The target is a polyhydroxyalkanoic acid system family protein from Burkholderiales; the sequence shown may be a single domain of it. The binder is a nanobody, and residues in both chains are numbered sequentially along the sequences given here, not by an antibody scheme.

Target sequence: MPVLHIRRSHALGLDRARELAARWTAEAEARFGMRCSPQPGEGADIVRFQRSGVQGELRVAADCFSLEARLGLVLGAFAPRIQAEIEANLDQLLAGEAGLPPATP

Starting nanobody: EVKLVESGGGLVQPGGSLRLSCAASGSGSFKFIMGWYRQTPGKQRDLVADITIFGDTNYGDSVKGRFTISRDNTKNTVYLQMNSLKPEDTAVYYCYGRRVMSPDYWGQGTQVTVSS

Folding the sequences together gives this model.
């Protein structure tokens, strides 16, 4: 069973990182049929996600995102392409934030 | 670069059928959502259908029950089977792909004309 491990450092701070994670999980629920279970923490949040064929978690911290996903047999055949697409998406999102000051409420 | 190549458009009589294909190639071409929009002259682009890598589908109201979208992840290709075509389905059909929370990637479009 393939497992994806994706980690990216950032300097967004926790509030901005939570905002991005919330938008990601909202689309995952709305468009991809995921059930997302956020578990806020003091220094980092864990968002568990699952649907038929996929389960995993997203760790949301002030200085990084860490994603771990387990793929069922059907999607596992495409694991390298799925990982590359998630990495490109995350890099694009973080690059869009790079020209802005750290988030201030 | 990502390249979307549409095929299968053309002229068809009312009540007829067409099957559109869109093949994606190039680095980063495996998109989580792929699908079709259409545009008639003087109007905005309208969603026709899209499909996720999981097979979940979304259809525009005017095409539900007549059009079927499908996807072959091995070939990185999306298909649109269009049945019971009507003159109001006449449009340029654009293939698109997207990541989560990212800009869409568009093909050049293929003309579908439904006329007697």
């Amino acid at each position: 069973m393939p497992v994806l491990h994706i980690r990216r450092s950032h300097a967004l701070g926790l509030d901005r990182a939570r905002e991005l994670a919330a938008r990601w999980t909202a689309e995952a629920e709305a468009r991809f049929g995921m059930r997302c279970s956020p578990q806020p923490g003091e220094g980092a949040d864990i968002v568990r996600f699952q649907r038929s064929g996929v389960q995993g978690e997203l760790r949301v911290a002030a200085d990084c995102f860490s994603l771990e996903a387990r793929l069922g047999l059907v999607l596992g055949a495409f694991a390298p392409r799925i990982q590359a697409e998630i990495e490109a998406n995350l890099d694009q999102l973080l690059a869009g934030e790079a020209g802005l000051p750290p988030a201030t409420p | 670069e990502v390249k979307l190549v549409e095929s299968g458009g053309g002229l068809v009589q009312p009540g007829g059928s067409l099957r559109l294909s869109c093949a994606a190639s190039g680095s980063g071409s495996f998109k989580f959502i792929m699908g079709w929009y259409r545009q008639t002259p003087g109007k905005q682009r309208d969603l026709v259908a899209d499909i996720t890598i999981f097979g979940d589908t979304n259809y525009g109201d005017s095409v539900k029950g007549r059009f079927t979208i499908s996807r072959d992840n091995t070939k990185n290709t999306v298909y649109l089977q269009m049945n019971s075509l009507k003159p109001e389905d006449t449009a340029v059909y654009y293939c698109y792909g997207r990541r989560v929370m990212s800009p869409d990637y568009w093909g050049q479009g293929t003309q579908v004309t439904v006329s007697s």

Every structure and every verdict below is computed, the opinion of a structure prediction model and not a laboratory measurement.

The first trial takes the starting design as its parent and makes the mutation Met101Leu in CDR3. Met101 packs against Arg23 and Leu93 on the target's helices, while its backbone hydrogen-bonds to the target's Glu27. The mutant outperforms the parent in silico and becomes the new parent. Leu101 keeps the backbone hydrogen bond and the contact with Arg23, but now rests on Trp24 instead of Leu93. Nearby, the binder's Arg98 loses its salt bridge to Glu27, so the gain comes despite a lost charge pair. A plausible reason is that leucine, branched and less flexible than methionine, fills this greasy spot at a lower cost in freedom.

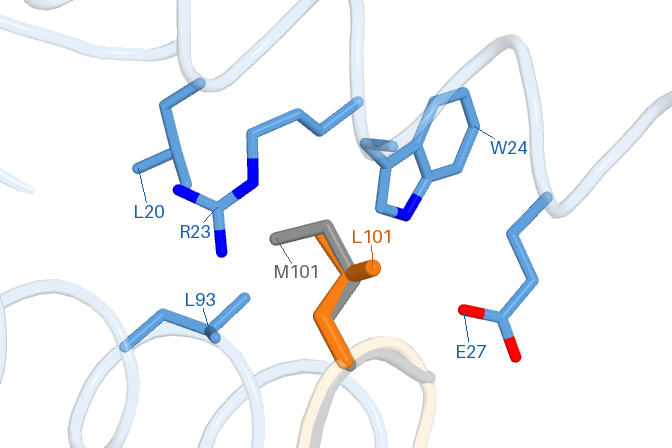
Met101Leu in close-up, with the old side chain in gray, the new one in orange and the target's Leu20, Arg23, Trp24, Glu27 and Leu93 in blue. Here and below, any dashes link polar atoms that lie close in one sampled model; the text follows the consensus of the predictions, so the two can differ.

The next trial tests Phe54His in CDR2. In the parent, Phe54 sits among the target's Phe32, Met34, Arg51, Val54 and Leu75, a mostly nonpolar pocket. Computed binding goes down sharply, and the parent stays. The model no longer settles on a reliable placement for the nanobody, so there are no new contacts to interpret. Histidine is aromatic too, but smaller and more polar, and probably gives up much of the hydrophobic contact that phenylalanine provides.

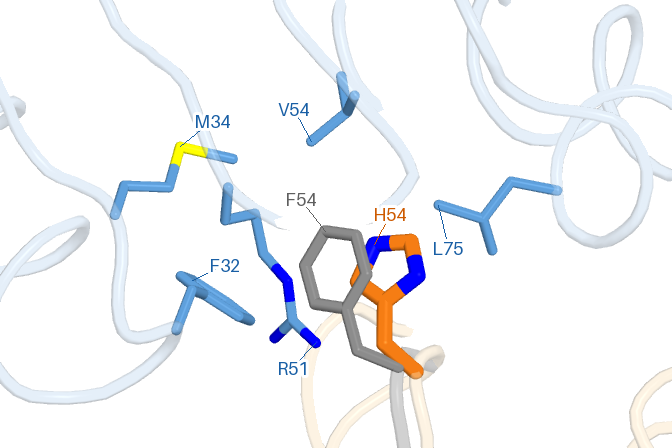
Phe54His, laid onto the earlier design's pose, beside the target's Phe32, Met34, Arg51, Val54 and Leu75.

Lys31Tyr changes CDR1, where the parent's Lys31 forms a salt bridge with the target's Glu85. The mutation is predicted to be strongly deleterious, and the parent is kept. Again the model offers no dependable pose. Tyrosine cannot supply the positive charge, but its bulky ring may be the greater difficulty here; without a trusted structure, the cause stays open.

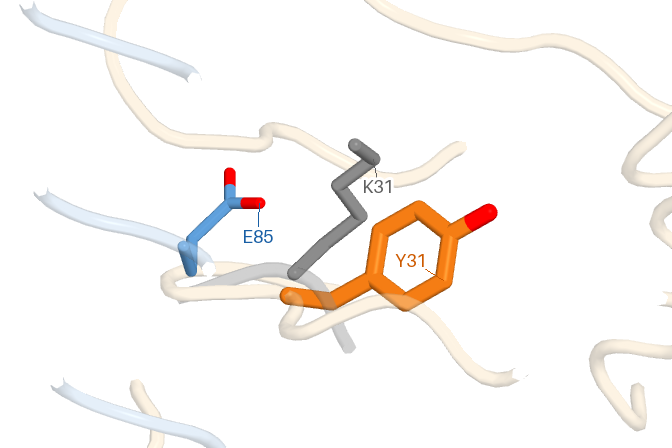
Lys31Tyr, laid onto the earlier design's pose, beside the target's Glu85.

Two mutations come together in the following trial: Asn58Arg in CDR2 and Ser102Leu in CDR3. Asn58 makes only marginal contact with the target's Arg31, whereas Ser102 hydrogen-bonds to Asn89 and Gln92. The pair is more likely to bind than the parent, by the model, and is carried forward. Leu102 now packs on Gln92 and Leu93, while Arg58 lies near Arg31, a like charge that should not help by itself. The binder's Arg98 regains its salt bridge to Glu27, and its Arg99 gives up one to Glu85. The added hydrophobic contact from Leu102 is a reasonable explanation, but the trial cannot divide the credit between the two mutations.

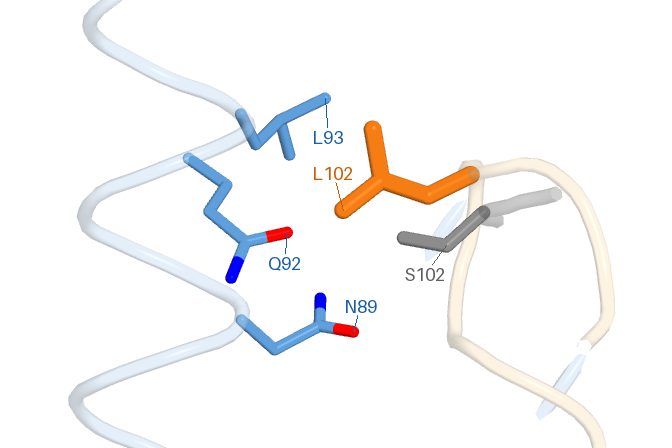
Ser102Leu, from the trial that pairs it with Asn58Arg, beside the target's Asn89, Gln92 and Leu93.

Gly28Arg adds a long, charged side chain to CDR1 at a position that only grazes the target's Glu85. The model sees it as neutral, and the parent is retained. Arg28 comes near Glu85 and Ala88 without making a firm contact with either. Opposite charges in the same neighborhood are evidently not enough; an arginine at the edge of an interface may simply stay in solvent.

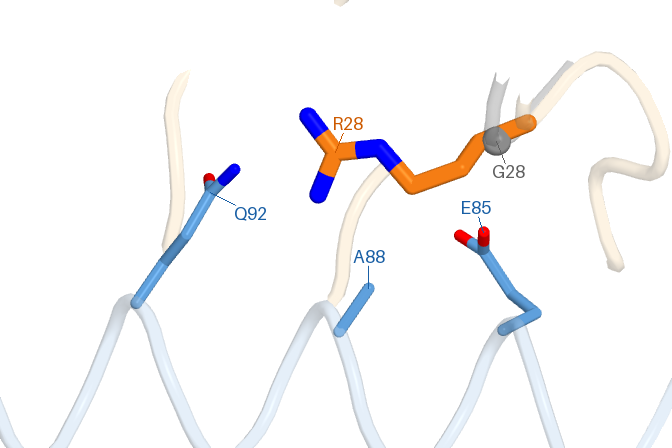
Gly28Arg beside the target's Glu85, Ala88 and Gln92.

In CDR2, Thr52Asn replaces a residue that packs on the target's Phe32. Computed binding goes up, and the mutant takes over as the parent. Asn52 still packs on Phe32, and its side chain also hydrogen-bonds to the backbone of the target's Arg31. Leu102 gains a contact with Asn89 as well. Asparagine's amide probably helps by adding a polar interaction while keeping the existing contact.

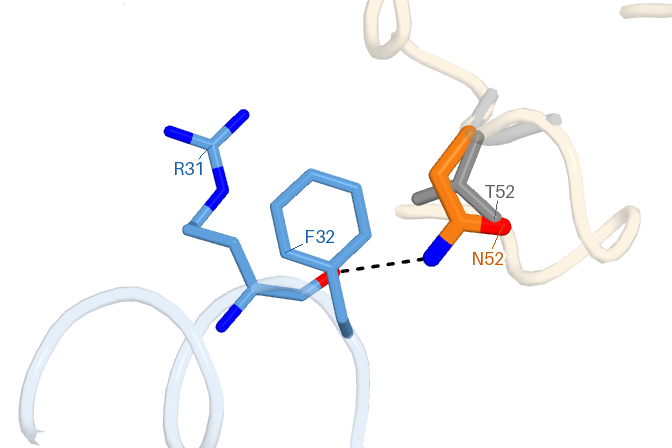
Thr52Asn beside the target's Arg31 and Phe32.

Gly28Ser + Phe54Tyr joins a small polar change in CDR1 to a single added hydroxyl in CDR2. In the parent, Gly28 hardly meets Glu85, and Phe54 fills its pocket of Phe32, Met34, Arg51, Val54 and Leu75. The double mutant underperforms by a wide margin in silico, so the parent remains. Ser28 does gain a hydrogen bond to Glu85, but Tyr54 keeps only Phe32, Arg51 and Leu75, losing Met34 and Val54. The binder's Val100 also loses its packing on Glu27. A hydroxyl placed in a largely nonpolar pocket is a likely source of trouble, though the two mutations were not tried apart.

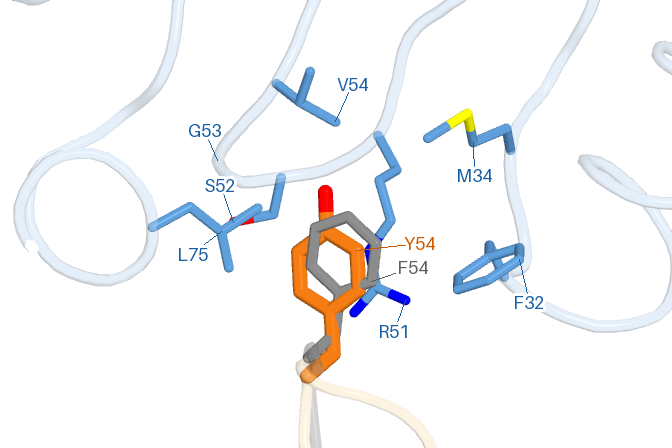
Phe54Tyr, from the trial that pairs it with Gly28Ser, beside the target's Phe32, Met34, Arg51, Ser52, Gly53, Val54 and Leu75.

Leu101Tyr returns to the CDR3 position changed in the first trial, where the parent's Leu101 packs on Arg23 and Leu93. The model now rates the mutant far less likely to bind, and the parent stands. The nanobody is placed differently on the target: Tyr101 packs on Arg18, Ala21, Ala22, Pro38, Asp45 and Val47, and hydrogen-bonds to Asp45. That is a longer list of contacts for this residue, yet a poorer result overall. Tyrosine's larger, more polar side chain probably does not suit the site that leucine occupies.

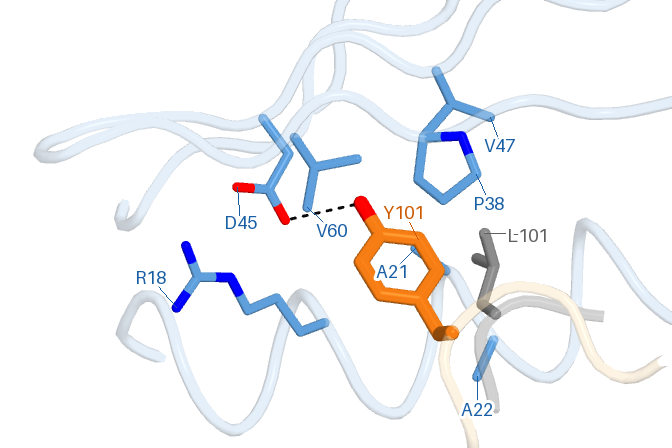
Leu101Tyr, with the old binder laid onto the new pose, beside the target's Arg18, Ala21, Ala22, Pro38, Asp45, Val47 and Val60.

Lys31Leu removes the charge from the CDR1 residue that packs on Glu85 and forms a salt bridge with it. Predicted binding is essentially unchanged, and the parent is not replaced. Leu31 has only slight contact with Glu85, and the backbone hydrogen bond from Val100 to Asn89 disappears. The salt bridge therefore seems to contribute little net benefit in the model, perhaps because pairing the charges also means stripping them of water. It follows that losing the charge alone does not account for the poor result with tyrosine.

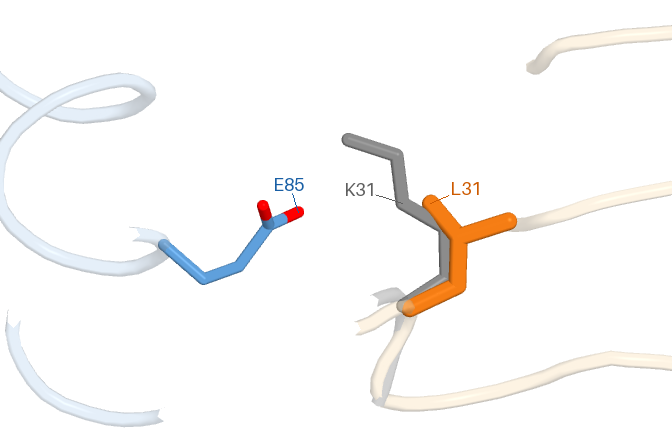
Lys31Leu beside the target's Glu85.

Arg58Lys + Leu102Ser alters the two positions that were earlier changed together. In the parent, Arg58 lies near the like-charged Arg31, and Leu102 packs on Asn89 and Leu93. Computed binding falls steeply, leaving the parent in place. Lys58 remains close to Arg31, while Ser102 makes only faint contact with Asn89 and Gln92. Arg99 regains its salt bridge to Glu85, but this does not rescue the design. Since the charge at position 58 is conserved, the lost hydrophobic surface at 102 is the likelier cause, though not an isolated one.

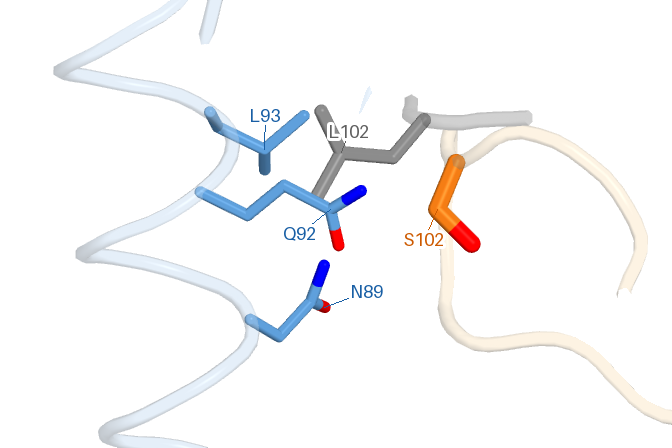
Leu102Ser, from the trial that pairs it with Arg58Lys, beside the target's Asn89, Gln92 and Leu93.

Ile33Asn + Phe54Trp combines a polar replacement in CDR1 with a larger aromatic in CDR2. Ile33 packs on the target's Arg31 and Phe32; Phe54 occupies the pocket already described. The pair is predicted to be severely deleterious, and the parent is unchanged. No reliable pose emerges. Asparagine would weaken a nonpolar contact and tryptophan may be too large for the pocket, but the trial cannot say which matters more.

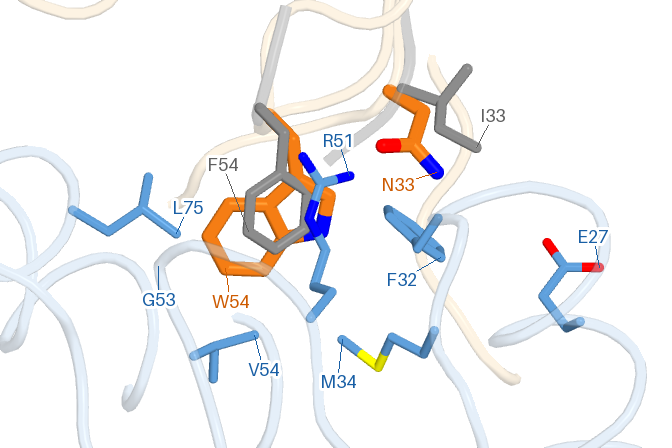
Ile33Asn and Phe54Trp, laid onto the earlier design's pose, beside the target's Glu27, Phe32, Met34, Arg51, Gly53, Val54 and Leu75.

Ile53Thr affects the CDR2 neighbor of Phe54, a residue that packs on the target's Leu75. By the model, the mutant is much less likely to bind, and the parent holds. It too lacks a trustworthy pose. Threonine has a similar shape to isoleucine but is smaller and carries a hydroxyl, so a loss of hydrophobic contact is the simplest reading.

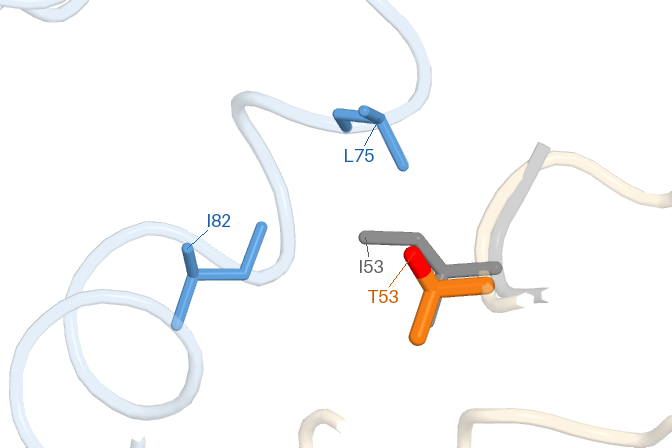
Ile53Thr, laid onto the earlier design's pose, beside the target's Leu75 and Ile82.

Phe30Tyr adds one hydroxyl to a CDR1 ring that packs on Phe78, Arg81 and Ile82. The mutant underperforms the parent in silico and is not adopted. Tyr30 touches the same three residues, so the contacts themselves do not explain the drop. The cost of placing a polar group near Phe78 and Ile82 is one possibility.

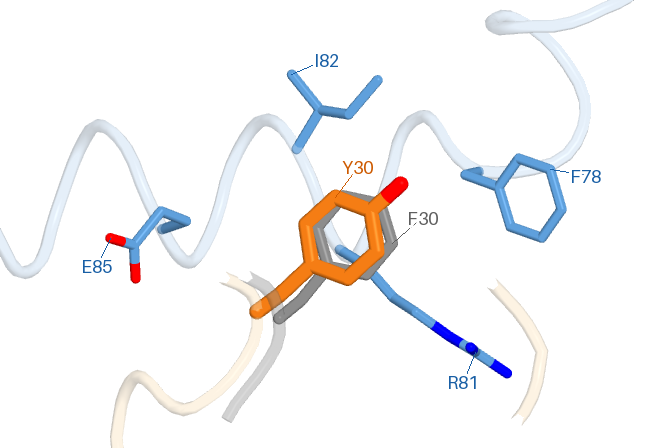
Phe30Tyr beside the target's Phe78, Arg81, Ile82 and Glu85.

Phe32Ile + Arg98Met changes CDR1 and CDR3 at once. The binder's Phe32 packs on the target's own Phe32 and on Ile82, Glu85 and Ile86; Arg98 forms a salt bridge with Glu27, though it also lies near Arg31. Predicted binding is worse, and the parent survives. Ile32 retains only Phe32 and Glu85, and Met98 has no more than loose contact with Glu27, Arg31 and Glu85. Less hydrophobic contact and a missing charge pair could both contribute; their shares are unknown.

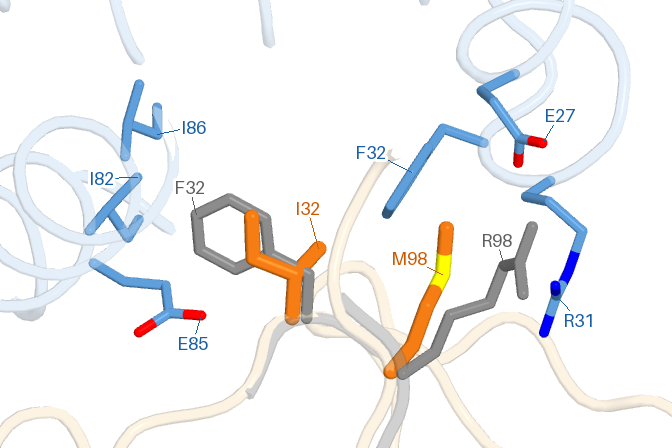
Phe32Ile and Arg98Met beside the target's Glu27, Arg31, Phe32, Ile82, Glu85 and Ile86.

Phe54Asn puts a short amide where the aromatic ring meets Phe32, Met34, Arg51, Val54 and Leu75. Computed binding drops drastically, and the parent continues. The model cannot place this variant with confidence either. Asparagine is both too small and too polar to replace the ring's hydrophobic contacts, which is probably the reason.

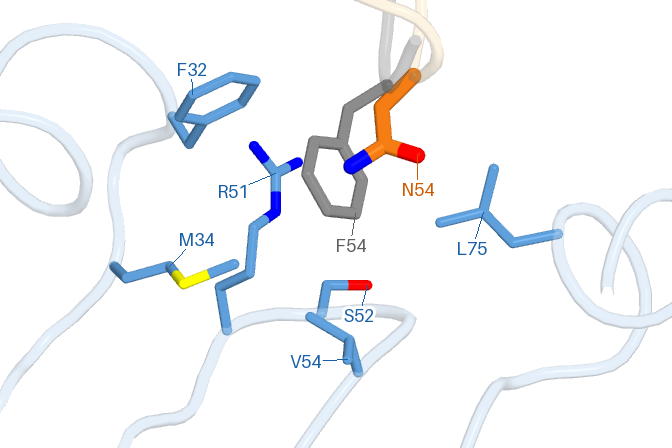
Phe54Asn, laid onto the earlier design's pose, beside the target's Phe32, Met34, Arg51, Ser52, Val54 and Leu75.

Phe30Leu + Phe32Glu removes both CDR1 aromatics. Phe30 packs on Phe78, Arg81 and Ile82, and the binder's Phe32 on the target's Phe32, Ile82, Glu85 and Ile86. The double mutant is predicted to be strongly deleterious, so the parent is kept. The pose shifts: Leu30 retains only Arg81, Glu32 packs on Phe32 alone, and Val100 loses its backbone hydrogen bond to Asn89. Glu32 also sits near Glu85, and a negative charge facing another is a likely contributor, although Phe30Leu may add to the loss.

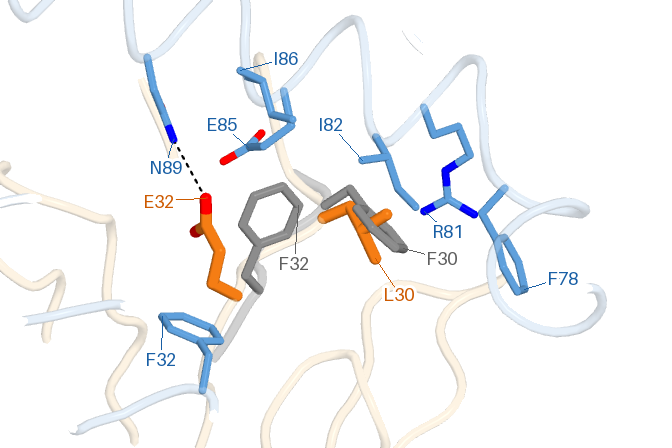
Phe30Leu and Phe32Glu beside the target's Phe32, Phe78, Arg81, Ile82, Glu85, Ile86 and Asn89.

Ile53Leu exchanges one aliphatic side chain for another at the CDR2 position that packs on Leu75. The model calls it neutral, and the parent is not displaced. Leu53 reaches Phe32 and Ile82 as well as Leu75, yet the extra contacts bring no predicted gain. Similar size and greasiness probably make the two residues interchangeable here.

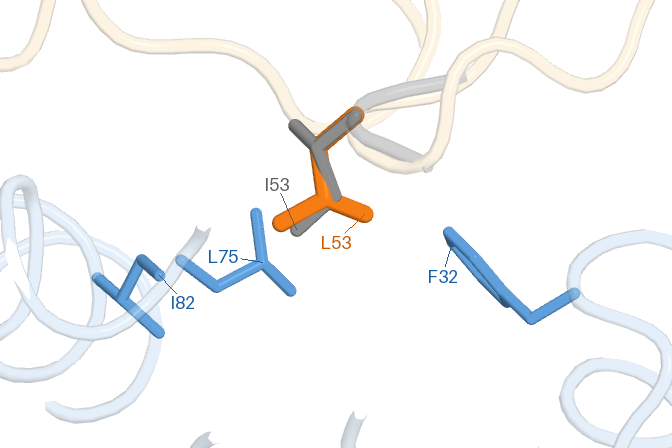
Ile53Leu beside the target's Phe32, Leu75 and Ile82.

Phe32Tyr adds a hydroxyl to the CDR1 ring that packs on the target's Phe32, Ile82, Glu85 and Ile86. Computed binding goes down by a large margin, and the parent is retained. Tyr32 gains a side-chain hydrogen bond to the backbone of Ile86 but loses its packing on Ile82, while Val100 no longer packs on Glu27. The new polar contact apparently does not repay the disturbed hydrophobic fit.

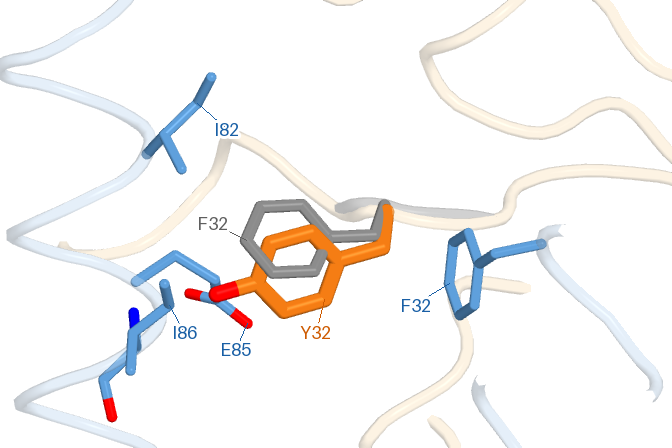
Phe32Tyr beside the target's Phe32, Ile82, Glu85 and Ile86.

The best design overall is thus the parent established by Thr52Asn. It differs from the starting nanobody by Thr52Asn, Asn58Arg, Met101Leu and Ser102Leu, and its predicted binding is far better than the start's.

Final nanobody: EVKLVESGGGLVQPGGSLRLSCAASGSGSFKFIMGWYRQTPGKQRDLVADINIFGDTRYGDSVKGRFTISRDNTKNTVYLQMNSLKPEDTAVYYCYGRRVLLPDYWGQGTQVTVSS

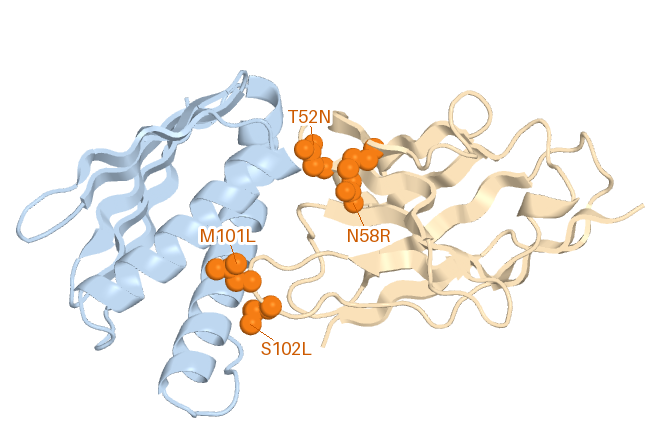
The whole final complex, with the target in pale blue, the binder in pale orange and the side chains that differ from the start as orange spheres.

What this target wants, as far as the predictions go, is a hydrophobic core with well-placed polar contacts around it. Phe54 is the clearest anchor: histidine and asparagine fail badly alone, and tyrosine and tryptophan fail badly in combinations. The predictions favor keeping phenylalanine there. At position 53 they favor an aliphatic residue, with isoleucine and leucine equivalent and threonine poor.

In CDR1, phenylalanine is favored at 30 and 32. Tyrosine is worse at 30 and far worse at 32, even with a new hydrogen bond; the other replacements there were tested only in pairs. Position 31 tolerates lysine or leucine but not tyrosine, so its salt bridge looks optional. Position 28 gains nothing from arginine.

In CDR3, leucine is favored at 101 over methionine and, strongly, over tyrosine. Leucine at 102 also looks favorable, but it always changed alongside position 58, so neither the benefit of Leu102 nor that of Arg58 is settled. Asparagine at 52 is the best-supported polar choice, since it adds a hydrogen bond to the backbone of Arg31 without giving up Phe32. Asp50 and Asp56 pair with the target's Arg31 and Arg51, and Arg98 with its Glu27; these charges complement the target, but the aspartates were never varied and Arg98 only in a pair.

What the predictions advise against is putting polar groups into the greasy contacts, oversized rings at 31 or 101, or a negative charge near Glu85. They also caution against judging a mutation by its contacts alone: several variants gained a hydrogen bond, a salt bridge or extra packing and were still predicted to bind no better, or much worse.